Designing an antibody Fv against USP19

The target is human ubiquitin carboxyl-terminal hydrolase 19 (USP19).

Target sequence: LAFVKNDSYEKGPDSVVVHVYVKEICRDTSRVLFREQDFTLIFQTRDGNFLRLHPGCGPHTTFRWQVKLRNLIEPEQCTFCFTASRIDICLRKRQSQRWGGLE

Starting Fv, numbered sequentially along each chain: VH: QVQLVQSGAEVKKPGASVKVSCKASGYTFTDYYIHWVRQAPGQGLEWMGRIYPSGGRTKYAPRLQDRVTMTRDTSTSTVYMELSSLRSEDTAVYYCARDEIVGATEVYYFDYWGQGTTVTVSS VL: DVVMTQSPLSLPVTLGQPASISCKSSQSLVYSDGNTYLNWFQQRPGQSPRRLIYKVSNRDSGVPDRFSGSGSGTDFTLKISRVEAEDVGVYYCMQGTHWPYTFGQGTRLEIK

Predicted starting complex, target first:
Amino acid sequence: LAFVKNDSYEKGPDSVVVHVYVKEICRDTSRVLFREQDFTLIFQTRDGNFLRLHPGCGPHTTFRWQVKLRNLIEPEQCTFCFTASRIDICLRKRQSQRWGGLE
Amino acid sequence: QVQLVQSGAEVKKPGASVKVSCKASGYTFTDYYIHWVRQAPGQGLEWMGRIYPSGGRTKYAPRLQDRVTMTRDTSTSTVYMELSSLRSEDTAVYYCARDEIVGATEVYYFDYWGQGTTVTVSS
Amino acid sequence: DVVMTQSPLSLPVTLGQPASISCKSSQSLVYSDGNTYLNWFQQRPGQSPRRLIYKVSNRDSGVPDRFSGSGSGTDFTLKISRVEAEDVGVYYCMQGTHWPYTFGQGTRLEIK
């Protein structure tokens, strides 16, 4: 499991946005797996600052970050996007209710 | 260990229906899609559709959507594929296959496959 | 539907020699996210299909490094650098970019 700098916020009644601050993601080998009450970010990166925090790891290392969520989501309606500076994950809530926190 | 175990071979007459089962084990059944893919003798593979076991939502290949129904029983971790109005060209090996759910991006990788079920349609 | 055309359909190869299989699609397989969802499956005699390569060039877990995939857009290749006896079977390309998902007609690899 990886230590990743992250934050999150609720976007209206239906969504939670999660930002993960890792750069230079290898798009070909990276993805997010969604389940009904968790997600797992699976990634490889060339981000030197990130790799220095994980001794013995390099660009070919597969990192995993799993988050158990406070409430249920709809896995088929969630999305993720790899940008130049971070990973954006949008979780679609199963029920339109305020979570008050990610986990 | 992930396993998909399918029901046994079937012989049917034209016009009948067949229902093939696929029992999943070794993972959380509701976390993954199950697809059905068939293979006619000496032919290639044809995607038939898939089901999301949580809730039972389905997506079917357009050429088969009139005749195919996929269902599941979460208490037994089993998916069913029923094909109606059988024709001789439906003679094939039918496979179930598992796939990850990666959100709204509908791209499929079929990481584990069942052993196949031979369905023969003859008069 | 996107048509996937493989060549050759039958490929006799001497053990230890290279093999190359072409797959061409009737439409670009580049998805809106910039990825290309072209996959390769192996089906050994009497067995169900097994995933070899996903997204053009990424080997699945447990797949020997003698298998490699390449290509872009509409033109893709699977190569086996040194064919072994266990490689006998039928190889399928598959596109996962356009619904409904479609397979090539298969290439039968056999040892001569």

Nothing here is measured: the structures and the outcomes alike are computed predictions.

Would three heavy-chain swaps, Y to N at position 52, R to S at 57 and T to F at 105, compromise the binder's hold on the target?

Result: yes, the predicted hold is far weaker. In the starting design, heavy-chain Y52 hydrogen-bonds to target E36 and rests against P75 and E76, while heavy-chain R57 forms salt bridges with target E74 and E76. Heavy-chain T105 has no lasting contact. The variant cannot be placed reliably on the target, so its contacts cannot tell us which swap is responsible. The starting design remains the incumbent, our best so far.

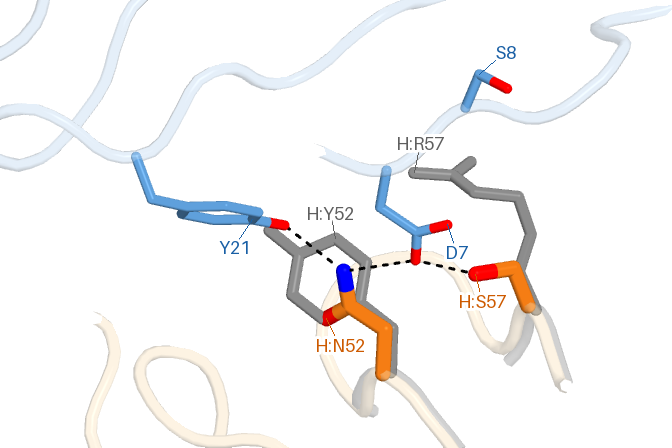
Heavy-chain Y to N at 52 and R to S at 57, with the old binder overlaid on the new pose, old side chains in gray, new ones in orange and target D7, S8 and Y21 in blue. In every panel, a dashed line is a polar contact in that particular model; the text follows the consensus of the predictions, so the two can differ.

What happens to binding when heavy-chain Y to N at position 52 and R to S at 57 come with light-chain N to R at 58?

Result: predicted binding goes up slightly. Heavy-chain N52 and S57 both hydrogen-bond to target E76, giving up their predecessors' links to E36, E74 and P75. Light-chain R58 lies against target T29, which the shorter asparagine only grazes. With several contacts lost, the small gain has no clear explanation. Still, the two heavy-chain swaps are tolerated here, which casts suspicion on the previous variant's heavy-chain F105. This variant becomes the incumbent.

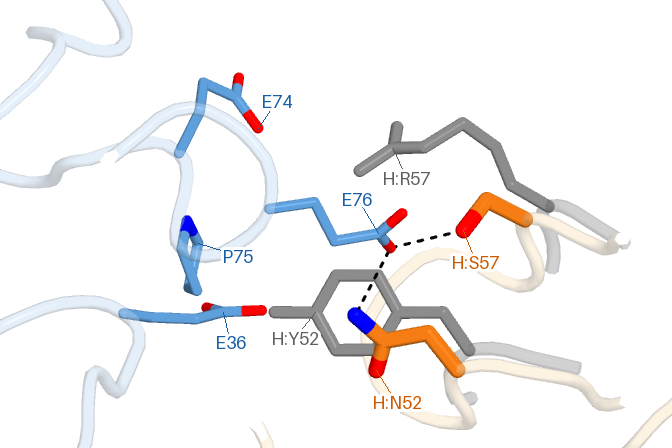
Heavy-chain Y to N at 52 and R to S at 57, beside target E36, E74, P75 and E76.

Would a variant with light-chain R to N at position 58, T to S at 97 and W to Y at 99 bind better or worse than the incumbent?

Result: neither; the prediction is about the same. Light-chain position 58 trades its contact with target T29 for a hydrogen bond to the backbone of D28, and light-chain positions 97 and 99 have no steady partner before or after. Target E76 gains a hydrogen bond from heavy-chain Y33 but loses its salt bridge with heavy-chain R50. These exchanges may cancel, and the incumbent stays.

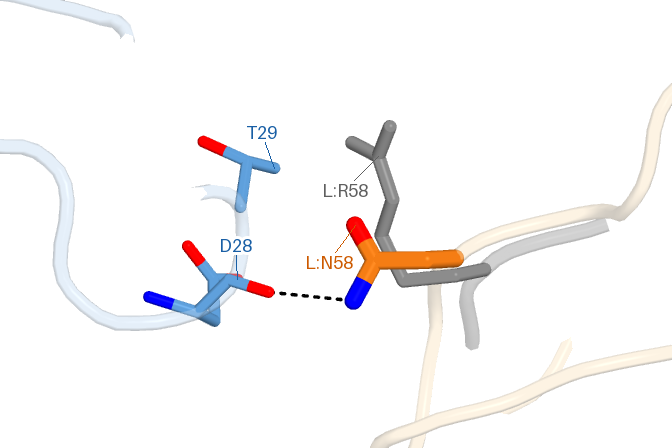
Light-chain R to N at 58, beside target D28 and T29.

Do light-chain Y to H at position 31, S to Y at 32 and R to N at 58 reduce affinity for the target?

Result: yes, predicted affinity falls sharply. Light-chain Y31 and S32 make no sustained target contact in the incumbent, and the variant yields no trustworthy arrangement to inspect. Since we have just seen light-chain N58 tolerated, the other swaps are the likelier cause, perhaps through a change in the shape of their loop, CDR-L1. None is kept.

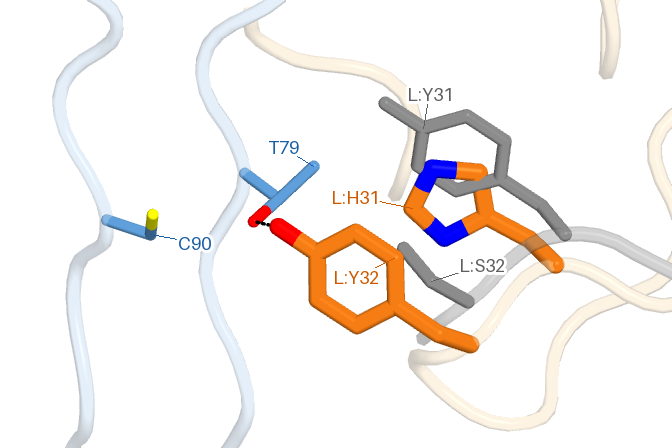
Light-chain Y to H at 31 and S to Y at 32, with target T79 and C90 and the old binder overlaid on the new pose.

Briefly: heavy-chain T to W at position 105, light-chain R to N at 58, and binding?

Result: severely impaired in the prediction, so the incumbent stands. Of the old residues, only light-chain R58 steadily meets the target, at T29, and the new complex is too uncertain to read. Both variants with a large aromatic ring at heavy-chain 105 fare very badly. Neither isolates that swap, but together they suggest that this part of CDR-H3 cannot accommodate the bulk.

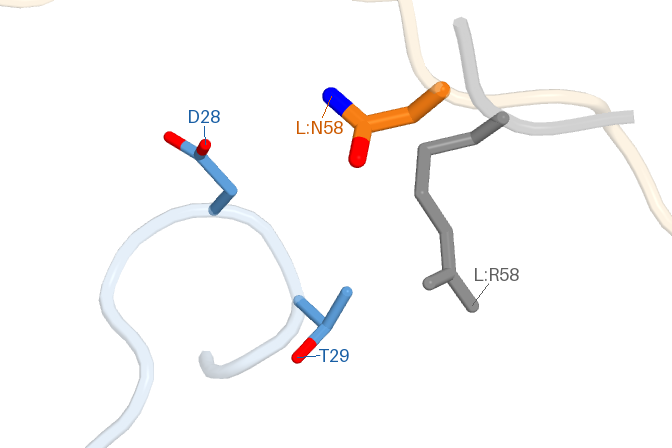
Light-chain R to N at 58, shown with target D28 and T29.

Would heavy-chain V to L at position 102, with light-chain R to N at 58, compromise the hold?

Result: unlikely; the hold is predicted to tighten. Heavy-chain V102, in CDR-H3, only brushes target R31, V32, L33, F34 and F80. Leucine, one carbon longer, settles against R31, plausibly because an arginine offers a nonpolar stem as well as a charged tip. Light-chain position 58 exchanges its contact with target T29 for a hydrogen bond to D28. The leucine looks the likelier contributor, though the swaps arrive together. Both pass into the new incumbent.

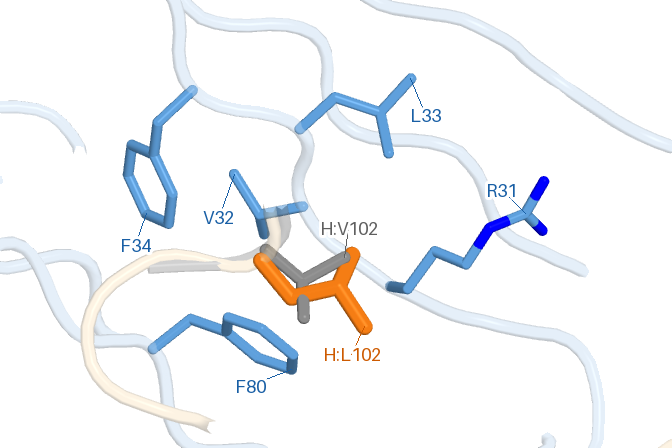
Heavy-chain V to L at 102, among target R31, V32, L33, F34 and F80.

What happens to binding with heavy-chain L to V at position 102, plus light-chain H to Y at 98 and Y to P at 101?

Result: it is expected to go down. The valine gives up the leucine's close fit against target R31, while neither light-chain position engages the target before or after. Elsewhere, heavy-chain N52 loses its packing against target E76, and light-chain N35 loses a hydrogen bond to the backbone of target R27. The shorter side chain could account for the decline, but proline might also distort CDR-L3. We keep the incumbent.

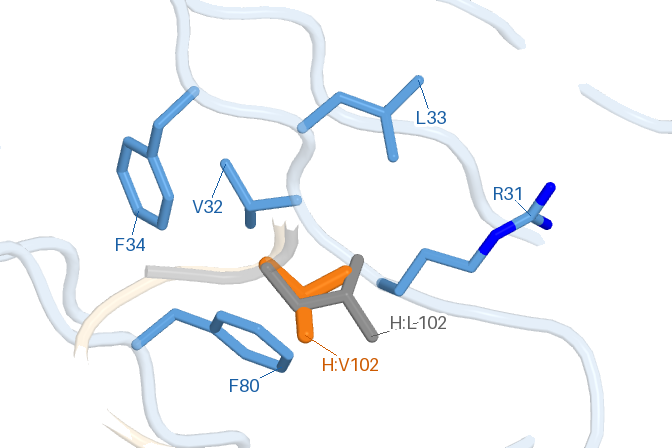
Heavy-chain L to V at 102, among target R31, V32, L33, F34 and F80.

Would heavy-chain L to V at position 102, paired with light-chain K to R at 55, bind better or worse than the incumbent?

Result: worse, by prediction. Light-chain R55 preserves the lysine's hydrogen bond to the backbone of target D28 and adds packing against that residue. However, heavy-chain V102 no longer reaches target R31, and the bond from light-chain N35 to target R27 disappears again. Whatever the arginine adds seems too little to compensate, and neither swap is retained.

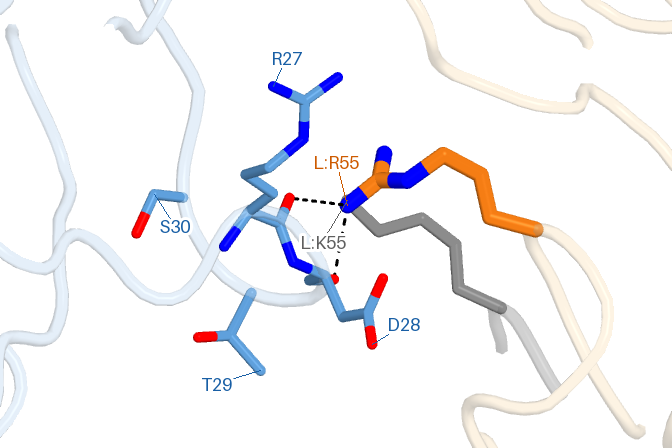
Light-chain K to R at 55, beside target R27, D28, T29 and S30.

Does heavy-chain L to V at position 102, with light-chain H to Q at 98 and W to F at 99, reduce affinity?

Result: yes, computed affinity decreases, and the incumbent is unchanged. The swapped light-chain positions still have no regular contact, and the valine again merely skims the target. Hydrogen bonds gained from heavy-chain Y33 to target E76 and from light-chain K55 to target R27 do not rescue the variant. Three different variants now share both the return to valine and a decline, which strengthens the case for leucine.

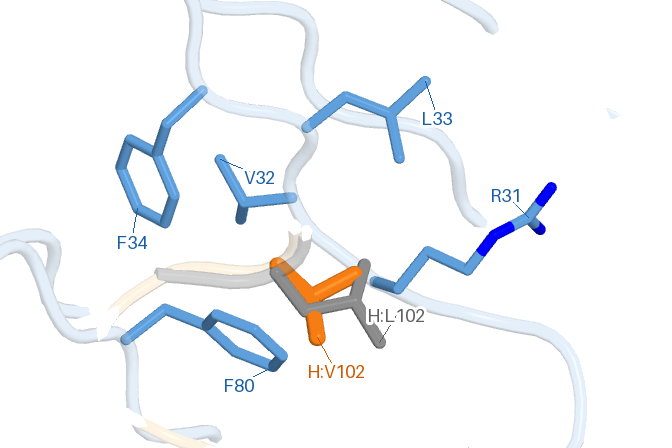
Heavy-chain L to V at 102, shown with target R31, V32, L33, F34 and F80.

Briefly: what do heavy-chain Y to N at position 33, R to K at 50 and N to K at 52, plus light-chain N to R at 58, do to binding?

Result: they are predicted to impair it greatly. In the incumbent, these heavy-chain residues converge on target E76: Y33 through packing, R50 through a salt bridge and N52 through a hydrogen bond and packing. Light-chain N58 bonds to target D28. The variant has no dependable placement, so we can only infer that the cluster around E76 is disrupted. Lysine supplies positive charge, but lacks the flat, branched tip with which arginine grips a carboxylate. All four swaps are dropped.

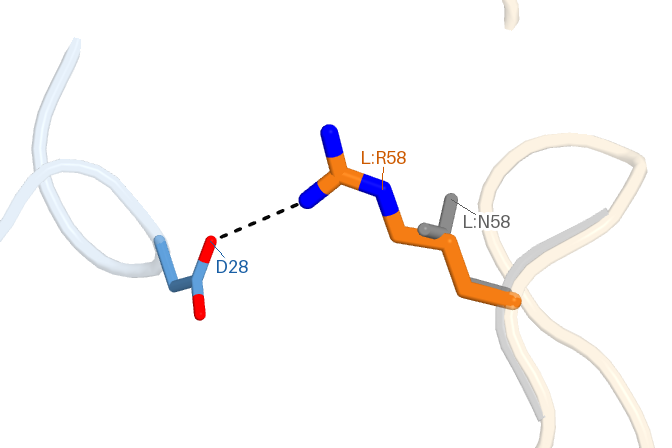
Light-chain N to R at 58, with target D28 and the old binder overlaid on the new pose.

Would heavy-chain N to Y at position 52 and S to R at 57, together with light-chain N to R at 58, T to S at 97 and W to Y at 99, compromise the hold?

Result: unlikely; the modelled hold tightens. Where the smaller residues reach only target E76, heavy-chain Y52 again bonds to E36 and leans on P75 and E76, and heavy-chain R57 recovers its salt bridges to E74 and E76. Heavy-chain Y33 also gains a hydrogen bond to target E76. Light-chain R58 turns the hydrogen bond with target D28 into a salt bridge and meets T29, while light-chain 97 and 99 remain without steady contacts. Matching arginines to acidic patches is a plausible explanation, though no single swap can claim it. All five enter the new incumbent.

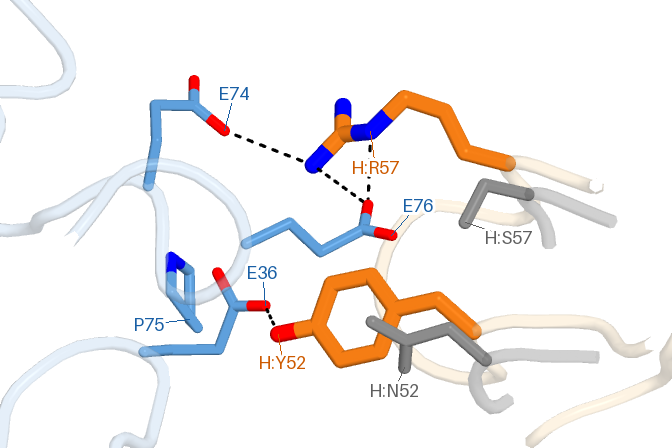
Heavy-chain N to Y at 52 and S to R at 57, beside target E36, E74, P75 and E76.

What happens to binding with heavy-chain Y to L at position 52 alone?

Result: it is predicted to stay put. Leucine keeps the packing against target E76, but loses P75 and has no hydroxyl to offer E36. Heavy-chain Y33 and R50 also let go of target E76, while heavy-chain S54 finds a hydrogen bond to target R94. The contacts do not fully explain why these losses cost so little. With no gain, the incumbent keeps its tyrosine.

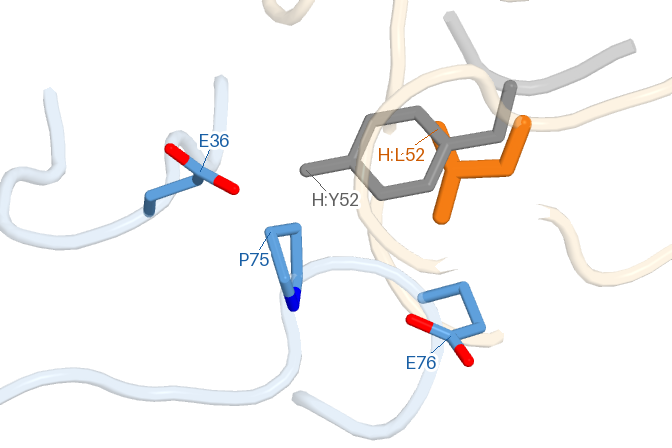
Heavy-chain Y to L at 52, beside target E36, P75 and E76.

Would heavy-chain E to P at position 106, with light-chain R to Y at 58, bind better or worse than the incumbent?

Result: the prediction is worse. Proline removes a negative charge near target E76, which sounds helpful, but nearby heavy-chain A104 loses its backbone hydrogen bond to that same residue. Light-chain Y58 bonds to and rests against target D28 but cannot form the salt bridge, and light-chain N35 loses its bond to target R27. New heavy-chain contacts with target R31 and L33 apparently do not make up the difference. Either a strained loop or the lost charge pair could be responsible, and neither swap is kept.

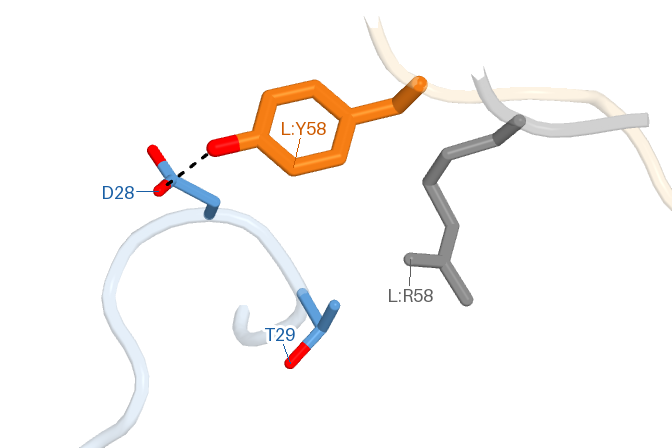
Light-chain R to Y at 58, beside target D28 and T29.

Does light-chain D to W at position 33 reduce affinity?

Result: yes, predicted affinity drops steeply, this time from a single swap. The aspartate lightly touches target R27, whereas the tryptophan lies against T79. Contacts shift across the heavy chain too: Y52 loses its packing and A104 its backbone bond with target E76, and heavy-chain E100 moves its packing from target L33 to R31. The large ring probably shifts how the whole Fv sits, and losing a negative charge near target R27 may add to the cost. The incumbent stays.

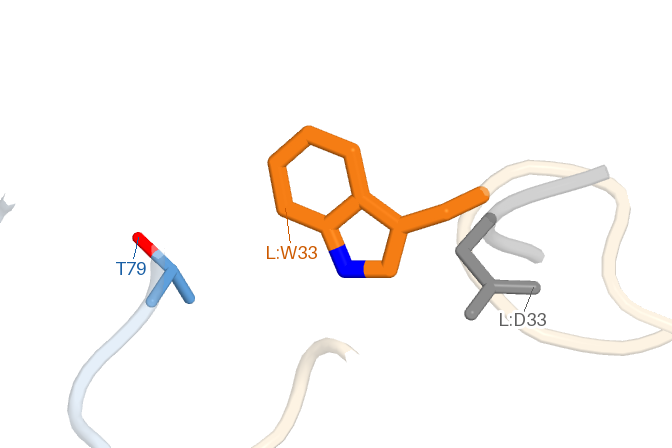
Light-chain D to W at 33, with target T79 and the old binder overlaid on the new pose.

The best design overall is therefore the five-swap variant. It differs from the start by heavy-chain V to L at 102 and light-chain N to R at 58, T to S at 97 and W to Y at 99. It is predicted to be far better than the start, with moderate confidence in the modelled interface.

Final Fv: VH: QVQLVQSGAEVKKPGASVKVSCKASGYTFTDYYIHWVRQAPGQGLEWMGRIYPSGGRTKYAPRLQDRVTMTRDTSTSTVYMELSSLRSEDTAVYYCARDEILGATEVYYFDYWGQGTTVTVSS VL: DVVMTQSPLSLPVTLGQPASISCKSSQSLVYSDGNTYLNWFQQRPGQSPRRLIYKVSRRDSGVPDRFSGSGSGTDFTLKISRVEAEDVGVYYCMQGSHYPYTFGQGTRLEIK

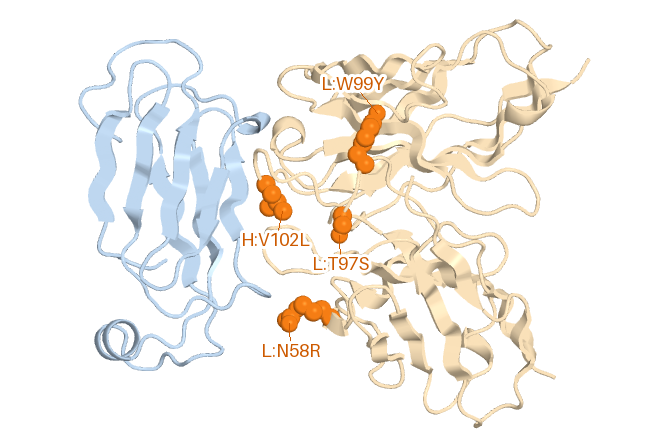
The whole final complex, with the target in pale blue, the binder in pale orange and side chains that differ from the start as orange spheres.

So what does this target want? The predictions favor positive and hydrogen-bonding side chains around its acidic residues: heavy-chain Y33, R50 and R57 at target E76, with R57 also reaching E74, and heavy-chain Y52 and S54 at target E36. Heavy-chain 52 has some latitude, since leucine does about as well. Light-chain K55 and R58 attend to target D28, although asparagine also serves at 58.

In heavy-chain CDR-H3, the predictions favor leucine over valine at 102, packed against target R31 while heavy-chain E100 pairs with its charge. They also favor a loop that keeps the backbone bonds from heavy-chain I101 to target F34 and from heavy-chain A104 to target E76 and C78.

The clearest thing to avoid is tryptophan at light-chain 33. Combined swaps also warn against large aromatics at heavy-chain 105, rebuilding the cluster around target E76 all at once, histidine and tyrosine at light-chain 31 and 32, and pairing heavy-chain P106 with light-chain Y58. A position that hardly meets the target is not necessarily free to change.